# Shaping a nanobody against a pyridoxamine 5'-phosphate oxidase domain protein

The target is a pyridoxamine 5'-phosphate oxidase N-terminal domain-containing protein from Actinomycetes, and the sequence here may represent just one domain. The site is made mostly of β-strands, along with neighbouring loops and a small part of a helix.

Target sequence: MTAPEELRAAKYVLLTTFRRDGSAVSTPVWILPAPGDELAIWTGEDTGKIKRIRRDNRVTLAPCTVRGRVLGETVEATARIGSREQTHWAARRILRKYGLIGLSVLAGSLLKNRRLGGVAVFLTL

Starting nanobody (VHH) sequence: QLQLVESGGGLVQAGGSMRLSCAASRNIINYMVGWHRQAPGKQRELVAKISSLNTYYADSVKGRFTISRDNTKNTVYLQMNSLKVEDTAVYYCAAFEVSKSKQYWGQGTQVTVSS

Co-folded model of the target and the binder:
Amino acid sequence: MTAPEELRAAKYVLLTTFRRDGSAVSTPVWILPAPGDELAIWTGEDTGKIKRIRRDNRVTLAPCTVRGRVLGETVEATARIGSREQTHWAARRILRKYGLIGLSVLAGSLLKNRRLGGVAVFLTL
Amino acid sequence: QLQLVESGGGLVQAGGSMRLSCAASRNIINYMVGWHRQAPGKQRELVAKISSLNTYYADSVKGRFTISRDNTKNTVYLQMNSLKVEDTAVYYCAAFEVSKSKQYWGQGTQVTVSS
Repeated sequence: MTAPEELRAAKYVLLTTFRRDGSAVSTPVWILPAPGDELAIWTGEDTGKIKRIRRDNRVTLAPCTVRGRVLGETVEATARIGSREQTHWAARRILRKYGLIGLSVLAGSLLKNRRLGGVAVFLTL
Repeated sequence: QLQLVESGGGLVQAGGSMRLSCAASRNIINYMVGWHRQAPGKQRELVAKISSLNTYYADSVKGRFTISRDNTKNTVYLQMNSLKVEDTAVYYCAAFEVSKSKQYWGQGTQVTVSS
């Protein structure tokens, strides 16, 4: 299985983004397959990772456990912030992939923000 | 393990050009390599980055700086043209080993742009 195929099949990936000073920050995130050869995540709008991606869109991905232990090859990717419509698309995919657990995460975001919050990030390998 | 040695810094007049070199102690083809700079009283910031996929430039240097590499010499270059006083900083080479998620830094080289 190639590294891109392994990532598309994964539940979690370790996403590494970079601070302004060049230091790396690694965070386990849910991963979704996206149209074409892209991958997608859904995450909070005001997280540090979103700030970092806007400044430096070069990132790395590796399949990992929920706690971030790396399970496969780490690869480079280019990140882009998705539109509002693409964010809703990502939220719907979370429901399909994760069922009730996905629903509880999305409901938590709705309660906290009084609307479906979050932002989709698309990743090209 | 990986050692990075920057060279090429010094004093230059505004409007001038300078090329920085970052020599690596081994092959860096599978690394993301970048130049960062730190001006007095400022945070260190990314200037340019090169990887197997693409290049990136900070907005403040686009059109003036070019990052490149020569894999046969394990060296990454930063060509700096149309230099401005605000480009004065210590420039650091950084390499990120993608497969191991490890980052390495050089010791820096001073670039001073005089008016």

All structures and binding effects described here are computed predictions, and none is an experimental result. Residues are numbered sequentially along each chain, without an antibody numbering scheme. Every replacement is in the binder, and each trial is built on and compared with the running best, initially the starting design.

## CDR2, CDR3 and the target's strands

In the binder, S52 of CDR2 hydrogen-bonds to target E76, while S101 of CDR3 grazes target T74. What does S52A+S101K do? It ranks far worse than the start. The variant has no reliable placement on the target, and the effect of removing a hydroxyl cannot be separated from that of adding a long, charged side chain.

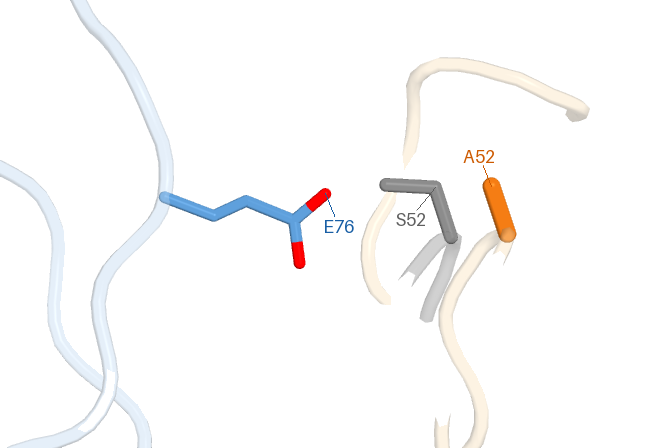
S52A near target E76, overlaid on the earlier design's pose, with the old side chain gray, the new one orange and target residues blue. Dashes in these pictures mark polar contacts in a single prediction; only those that persist from model to model count as bonds in the text.

Binder F96, in CDR3, rests against target F18 and T60. How does F96I fare? This replacement is predicted to weaken binding greatly, and no dependable pose emerges. Isoleucine is also hydrophobic, but it probably lacks the reach and flat face that let a phenyl ring cover this patch.

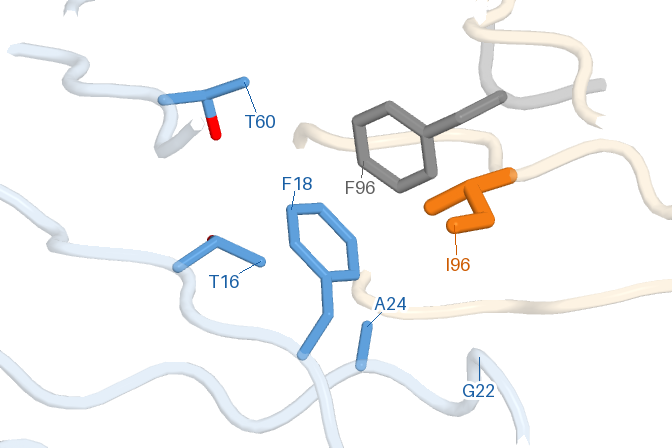
F96I with target T16, F18, G22, A24 and T60.

What about F96Y+S99Y, which alters that same ring and a CDR3 serine lightly touching target T74? Predicted binding is sharply reduced, leaving the complex uncertain. Tyrosine's hydroxyl may be hard to accommodate beside target F18 and T60, although the added bulk at binder position 99 could also be responsible.

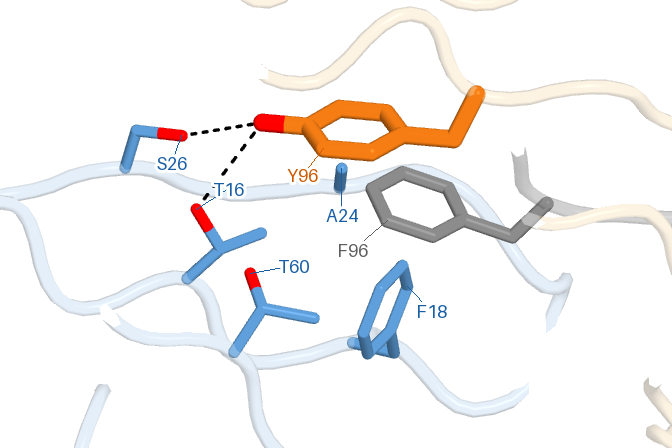
F96Y with target T16, F18, A24, S26 and T60.

Binder Y31, in CDR1, has no consistent target contact, and binder S101 only brushes target T74. What follows from Y31F+S101I? The pair ranks better and becomes the running best. Binder I101 now packs against target T74, while F31 just reaches target E76. Elsewhere, binder Q43 gains contact with target R20, and binder L53 with target A77. Isoleucine plausibly suits the methyl-bearing side of threonine, but neither replacement is tested alone.

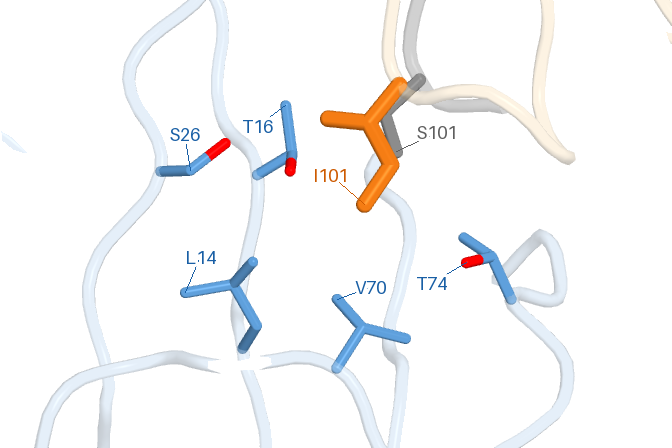
S101I with target L14, T16, S26, V70 and T74.

## Around target D56, R58 and E76

In CDR2, binder S51 hydrogen-bonds to target R58 and E76, and binder L53 lies against target E76, A77 and L125. How does S51N+L53N compare? It ranks far worse. Binder N51 bonds to target E76 but no longer to R58, and binder N53 makes no lasting contact. Binder N54 also loses its bond to target R58, though Q103 gains one to the backbone of target A24. The pair probably disrupts both a compact polar network and the nonpolar packing beside it.

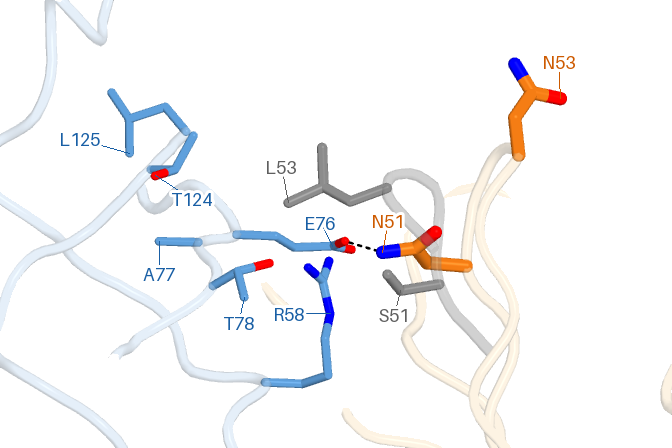
S51N+L53N with target R58, E76, A77, T78 and L125.

Binder K49 forms a salt bridge with target D56 and leans on target R58, while binder Q103 hydrogen-bonds to the backbone of target G22. What is the effect of K49N+Q103T? It is predicted to be very damaging, and the binder cannot be placed with confidence. Asparagine cannot supply lysine's charge and threonine has less reach than glutamine, so either change could explain the result.

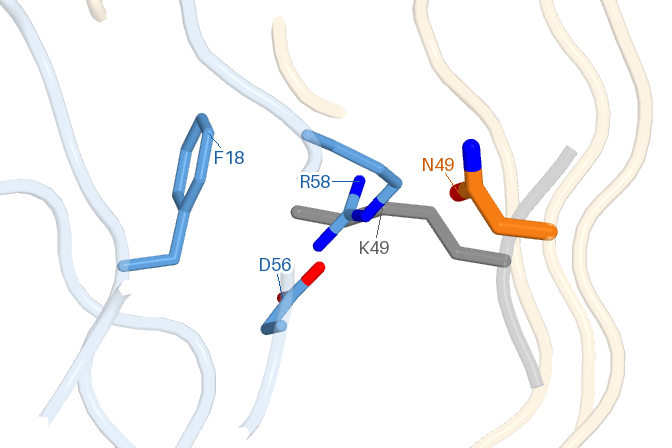
K49N with target F18, D56 and R58.

In CDR3, binder V98 nestles among target T60, T74, V75 and E76. Where does V98N rank? It comes out far worse than the running best, with no trustworthy pose. A likely reason is that an amide pays a price for leaving water and does not reproduce valine's nonpolar fit.

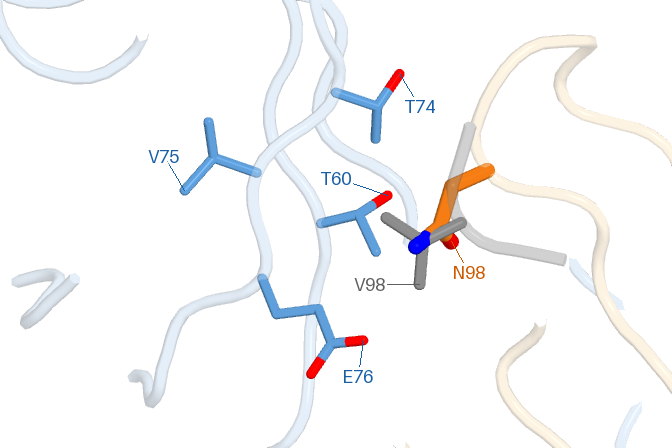
V98N with target T60, T74, V75 and E76.

Binder S52 bonds to target E76, and binder S99 skims target T74. What happens with S52R+S99R? Predicted binding is essentially unchanged, so the running best stays. Each arginine makes only slight contact with the serine's former partner. Binder M32 picks up target F18, while V98 loses touch with target E76. Both positions seem to have room for a long side chain, but placing arginine near glutamate does not guarantee a salt bridge.

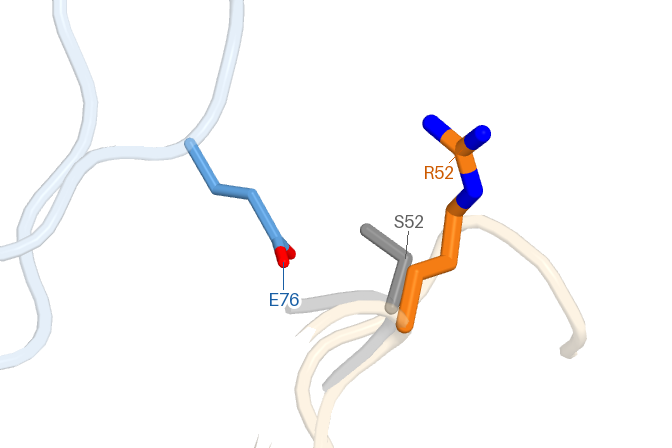
S52R beside target E76.

Binder T55 has a glancing contact with target R58, and binder V98 sits against target T60 and T74 through E76. How does T55D+V98H turn out? It is predicted to weaken binding severely, and yields no reliable complex. Histidine's polar ring may fit poorly in valine's space, though the new charge in CDR2 could contribute.

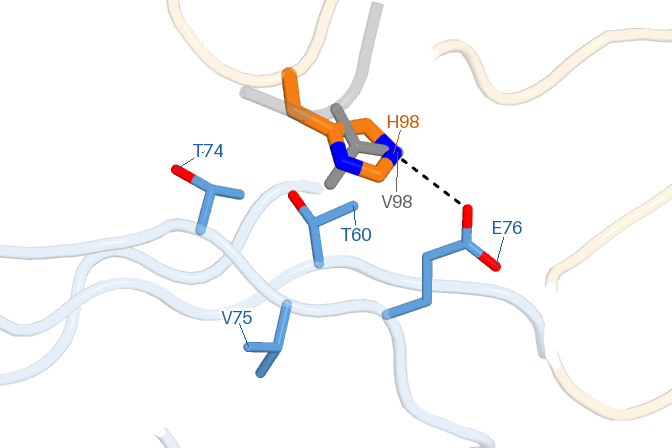
V98H with target T60, T74, V75 and E76.

Binder N54, in CDR2, hydrogen-bonds to target R58 and T78 and also packs against that arginine. What does N54G do? It ranks far better and is carried forward in the running best. Binder G54 scarcely touches target R58, M32 gains contact with target F18, and V98 loses contact with target E76. These contacts do not explain the gain. Glycine may relieve crowding or permit a backbone turn that is strained with other residues.

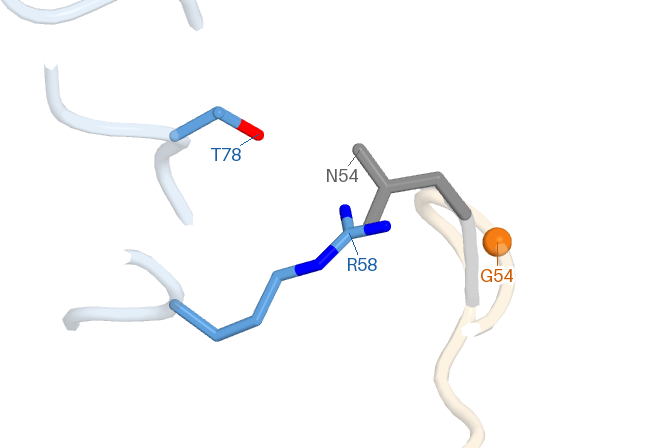
N54G with target R58 and T78.

Binder N30, in CDR1, makes no steady contact, whereas binder Y56 hydrogen-bonds to the backbone of target R55 in the helix. What comes of N30G+Y56K? The pair is predicted to strengthen binding and joins the running best. Binder G30 still has no regular partner, and K56 lies along target R58. New hydrogen bonds link binder Q43 to target R20, the binder's G54 backbone to target R58, and binder Q103 to the backbone of target A24. This suggests a small resettling across the interface, which either replacement might cause.

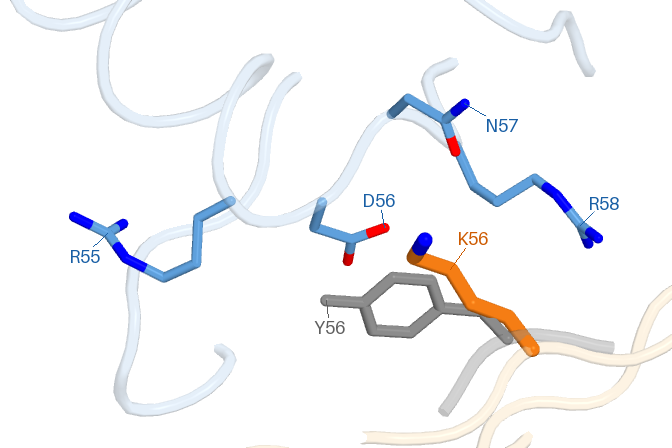
Y56K with target R55, D56, N57 and R58.

## CDR3 at target T60, T74 and V75

Binder V98 now contacts target T60, T74 and V75. How does the similarly shaped threonine of V98T fare? Predicted binding is greatly reduced. Binder T98 touches target T74 and bonds to it through the binder backbone, but no longer packs against target T60 or V75. Binder I101 loses its packing with target T74, as does binder K49 with target R58. Since a hydroxyl has simply replaced a methyl group, this spot appears to need a nonpolar surface.

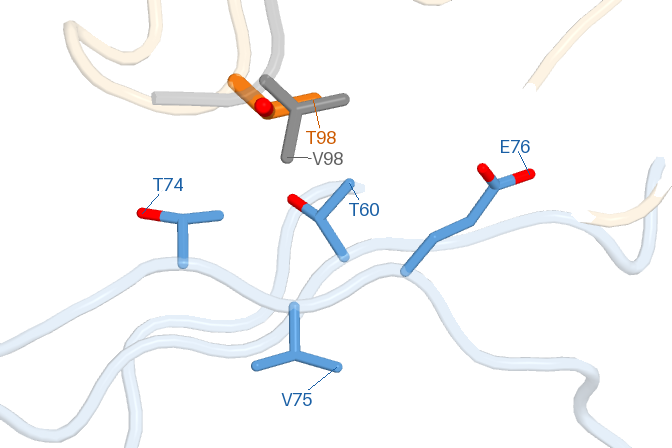
V98T with target T60, T74, V75 and E76.

What of K56N+V98I, which changes that same valine and the binder lysine resting on target R58? The pair is predicted to be tolerated, ranking about level, and is not kept. Binder I98 retains valine's contacts, consistent with a preference for branched hydrocarbon here. Binder N56 stays against target R58 and bonds to target N57, and the binder's L53 backbone bonds to target R58. These gains may be offset by lost hydrogen bonds from binder Q43 to target R20 and from binder S52 to target E76.

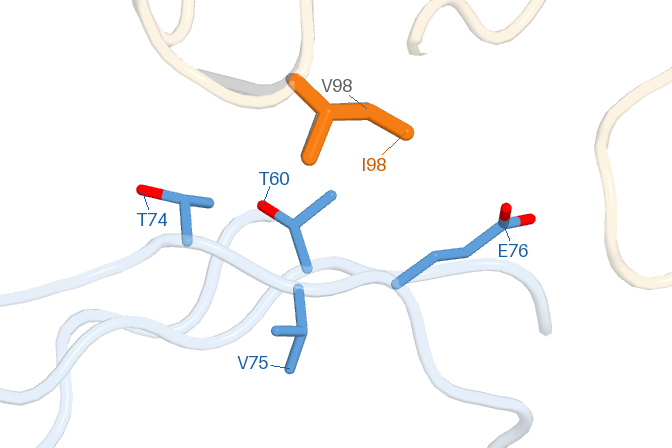
V98I with target T60, T74, V75 and E76.

Binder Q103 bonds to the target backbone at G22 and A24, while binder V98 covers target T60, T74 and V75. What does V98H+Q103S bring? It ranks far worse, with no convincing pose. Histidine again may be too bulky or polar, and serine is probably too short for glutamine's bonds, but their shares of the loss are unknown.

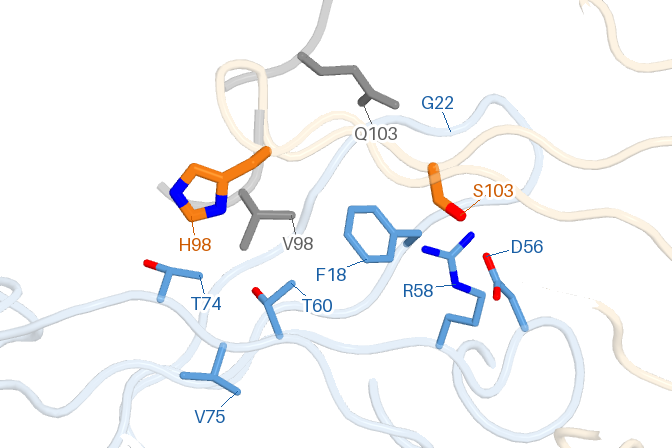
V98H+Q103S with target residues including F18, G22, T60, T74 and V75.

## The CDR2 turn and the flanks of CDR3

Binder L53 packs against target E76 and A77, and binder S99 lightly meets target T74. How does L53D+S99G compare? It is predicted to be highly damaging, and the binder's placement is unresolved. Aspartate may sacrifice nonpolar contact while repelling target E76, and glycine may also loosen CDR3.

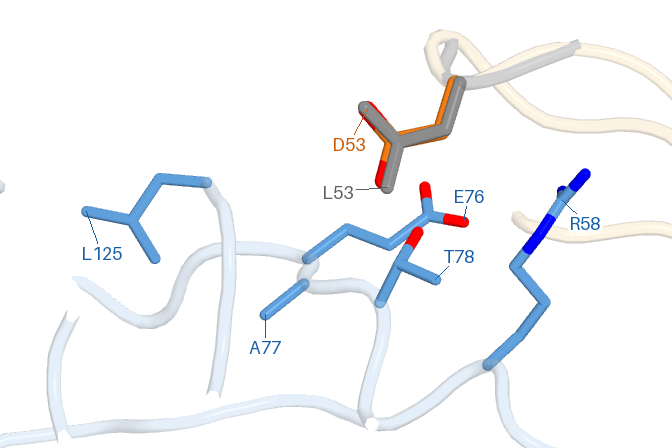
L53D overlaid on the earlier design's pose, with target R58, E76, A77, T78 and L125.

Next to that leucine on target E76 and A77, binder G54 bonds through its backbone to target R58. What happens with L53E+G54Q? Predicted binding is much reduced, again without a dependable structure. An acid near target E76 and a side chain in place of glycine are both plausible causes.

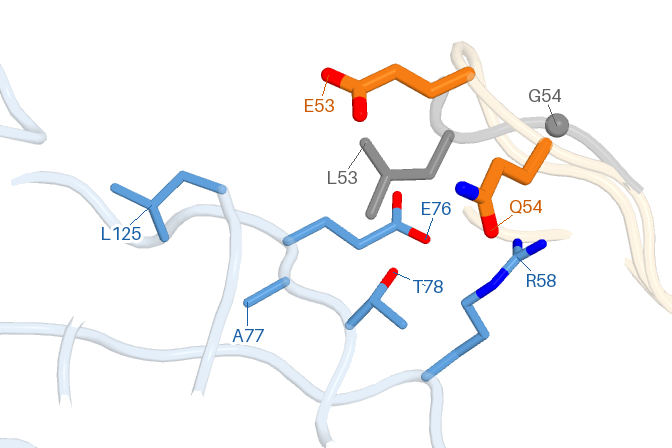
L53E+G54Q overlaid on the earlier design's pose, with target R58, E76, A77, T78 and L125.

Binder S52 hydrogen-bonds to target E76, and binder Q103 to the backbone of target G22 and A24. Where does S52T+Q103L land? It ranks far worse. Binder T52 keeps the bond to target E76 and adds another through its backbone, whereas L103 merely rests on target S23. Leucine's side chain cannot hydrogen-bond, making the loss of glutamine the likelier cause, though this trial does not isolate it.

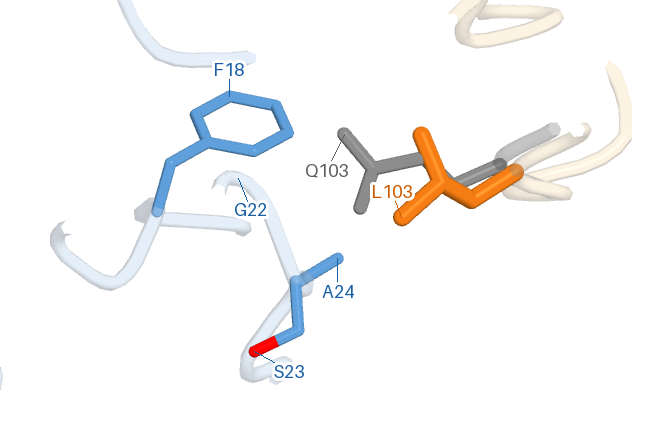
Q103L with target F18, G22, S23 and A24.

With the binder's G54 backbone bonded to target R58 and its S99 grazing target T74, what does G54A+S99N do? It is predicted to weaken binding greatly. Binder A54 only brushes target R58, and N99 skims target E73 and T74. Binder K49 and L53 lose their packing against target R58 and A77, respectively, and binder S52 loses its bond to target E76. Those losses cluster in CDR2, suggesting that even a methyl group disturbs the turn, although S99N may play a part.

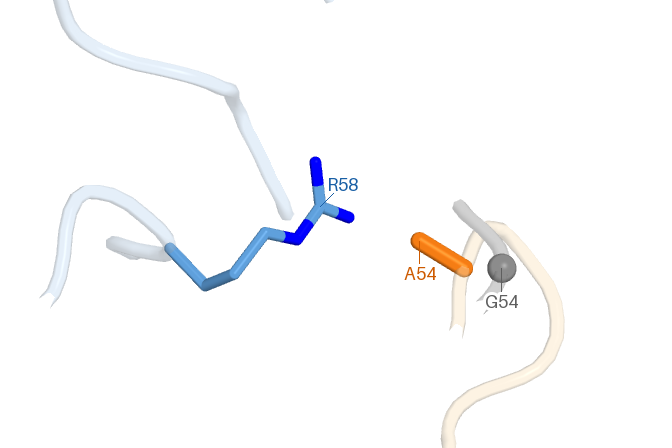
G54A beside target R58.

What if binder S52, hydrogen-bonded to target E76, becomes an acid through S52D? The replacement is predicted to be tolerated, with about the same rank, and the running best is retained. Binder D52 makes only faint contact with target E76. The serine's bond therefore seems dispensable, and the two acids may stay far enough apart to limit repulsion.

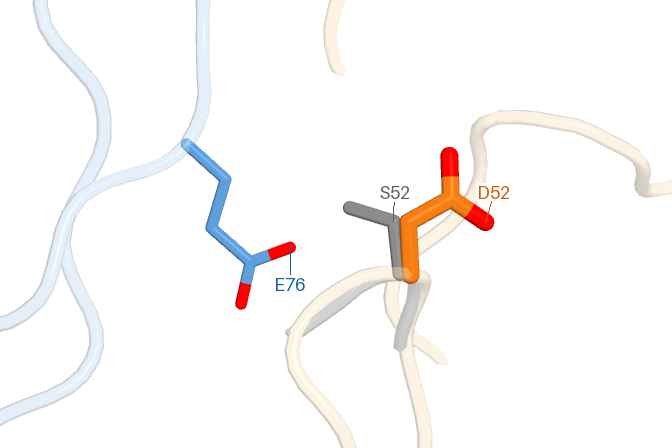
S52D beside target E76.

## The interface as a whole

The best design overall carries N30G+Y31F+N54G+Y56K+S101I. It ranks far better than the start, and its interface is predicted with confidence.

Final nanobody sequence: QLQLVESGGGLVQAGGSMRLSCAASRNIIGFMVGWHRQAPGKQRELVAKISSLGTKYADSVKGRFTISRDNTKNTVYLQMNSLKVEDTAVYYCAAFEVSKIKQYWGQGTQVTVSS

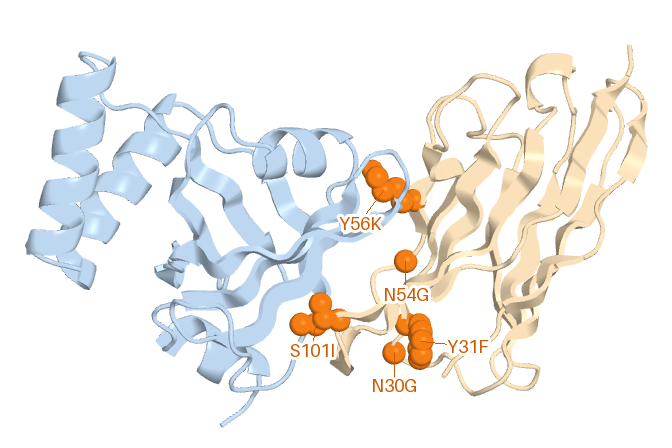
The final complex, with the target pale blue, the binder pale orange and side chains that differ from the start as orange spheres.

In CDR3, the predictions favor well-fitted nonpolar side chains: phenylalanine at binder position 96 over target T16, F18, A24 and T60, and valine or perhaps isoleucine at 98 against target T60, T74 and V75. Paired trials also support binder I101 beside target T74 and binder Q103 reaching the target backbone at G22 and A24. The binder's framework residues H36, Q43, R44, E45 and W105 meet the target loop from R20 to G22, and binder M32 touches target F18, R58 and E76, but none of these is varied.

In CDR2, the clearest predicted preference is glycine at binder position 54. Evidence from pairs favors binder K49 opposite target D56, a small S51 bridging target R58 and E76, and a nonpolar L53 against target E76 and A77. Binder position 52 is more permissive, accepting serine, aspartate or arginine, and 56 appears to accept lysine or asparagine.

The predictions argue most directly against trading the ring at binder position 96 for isoleucine or placing polar side chains at 98. With less certainty, they discourage acids at 53, any side chain at 54, and giving up the lysine at 49 or the glutamine at 103.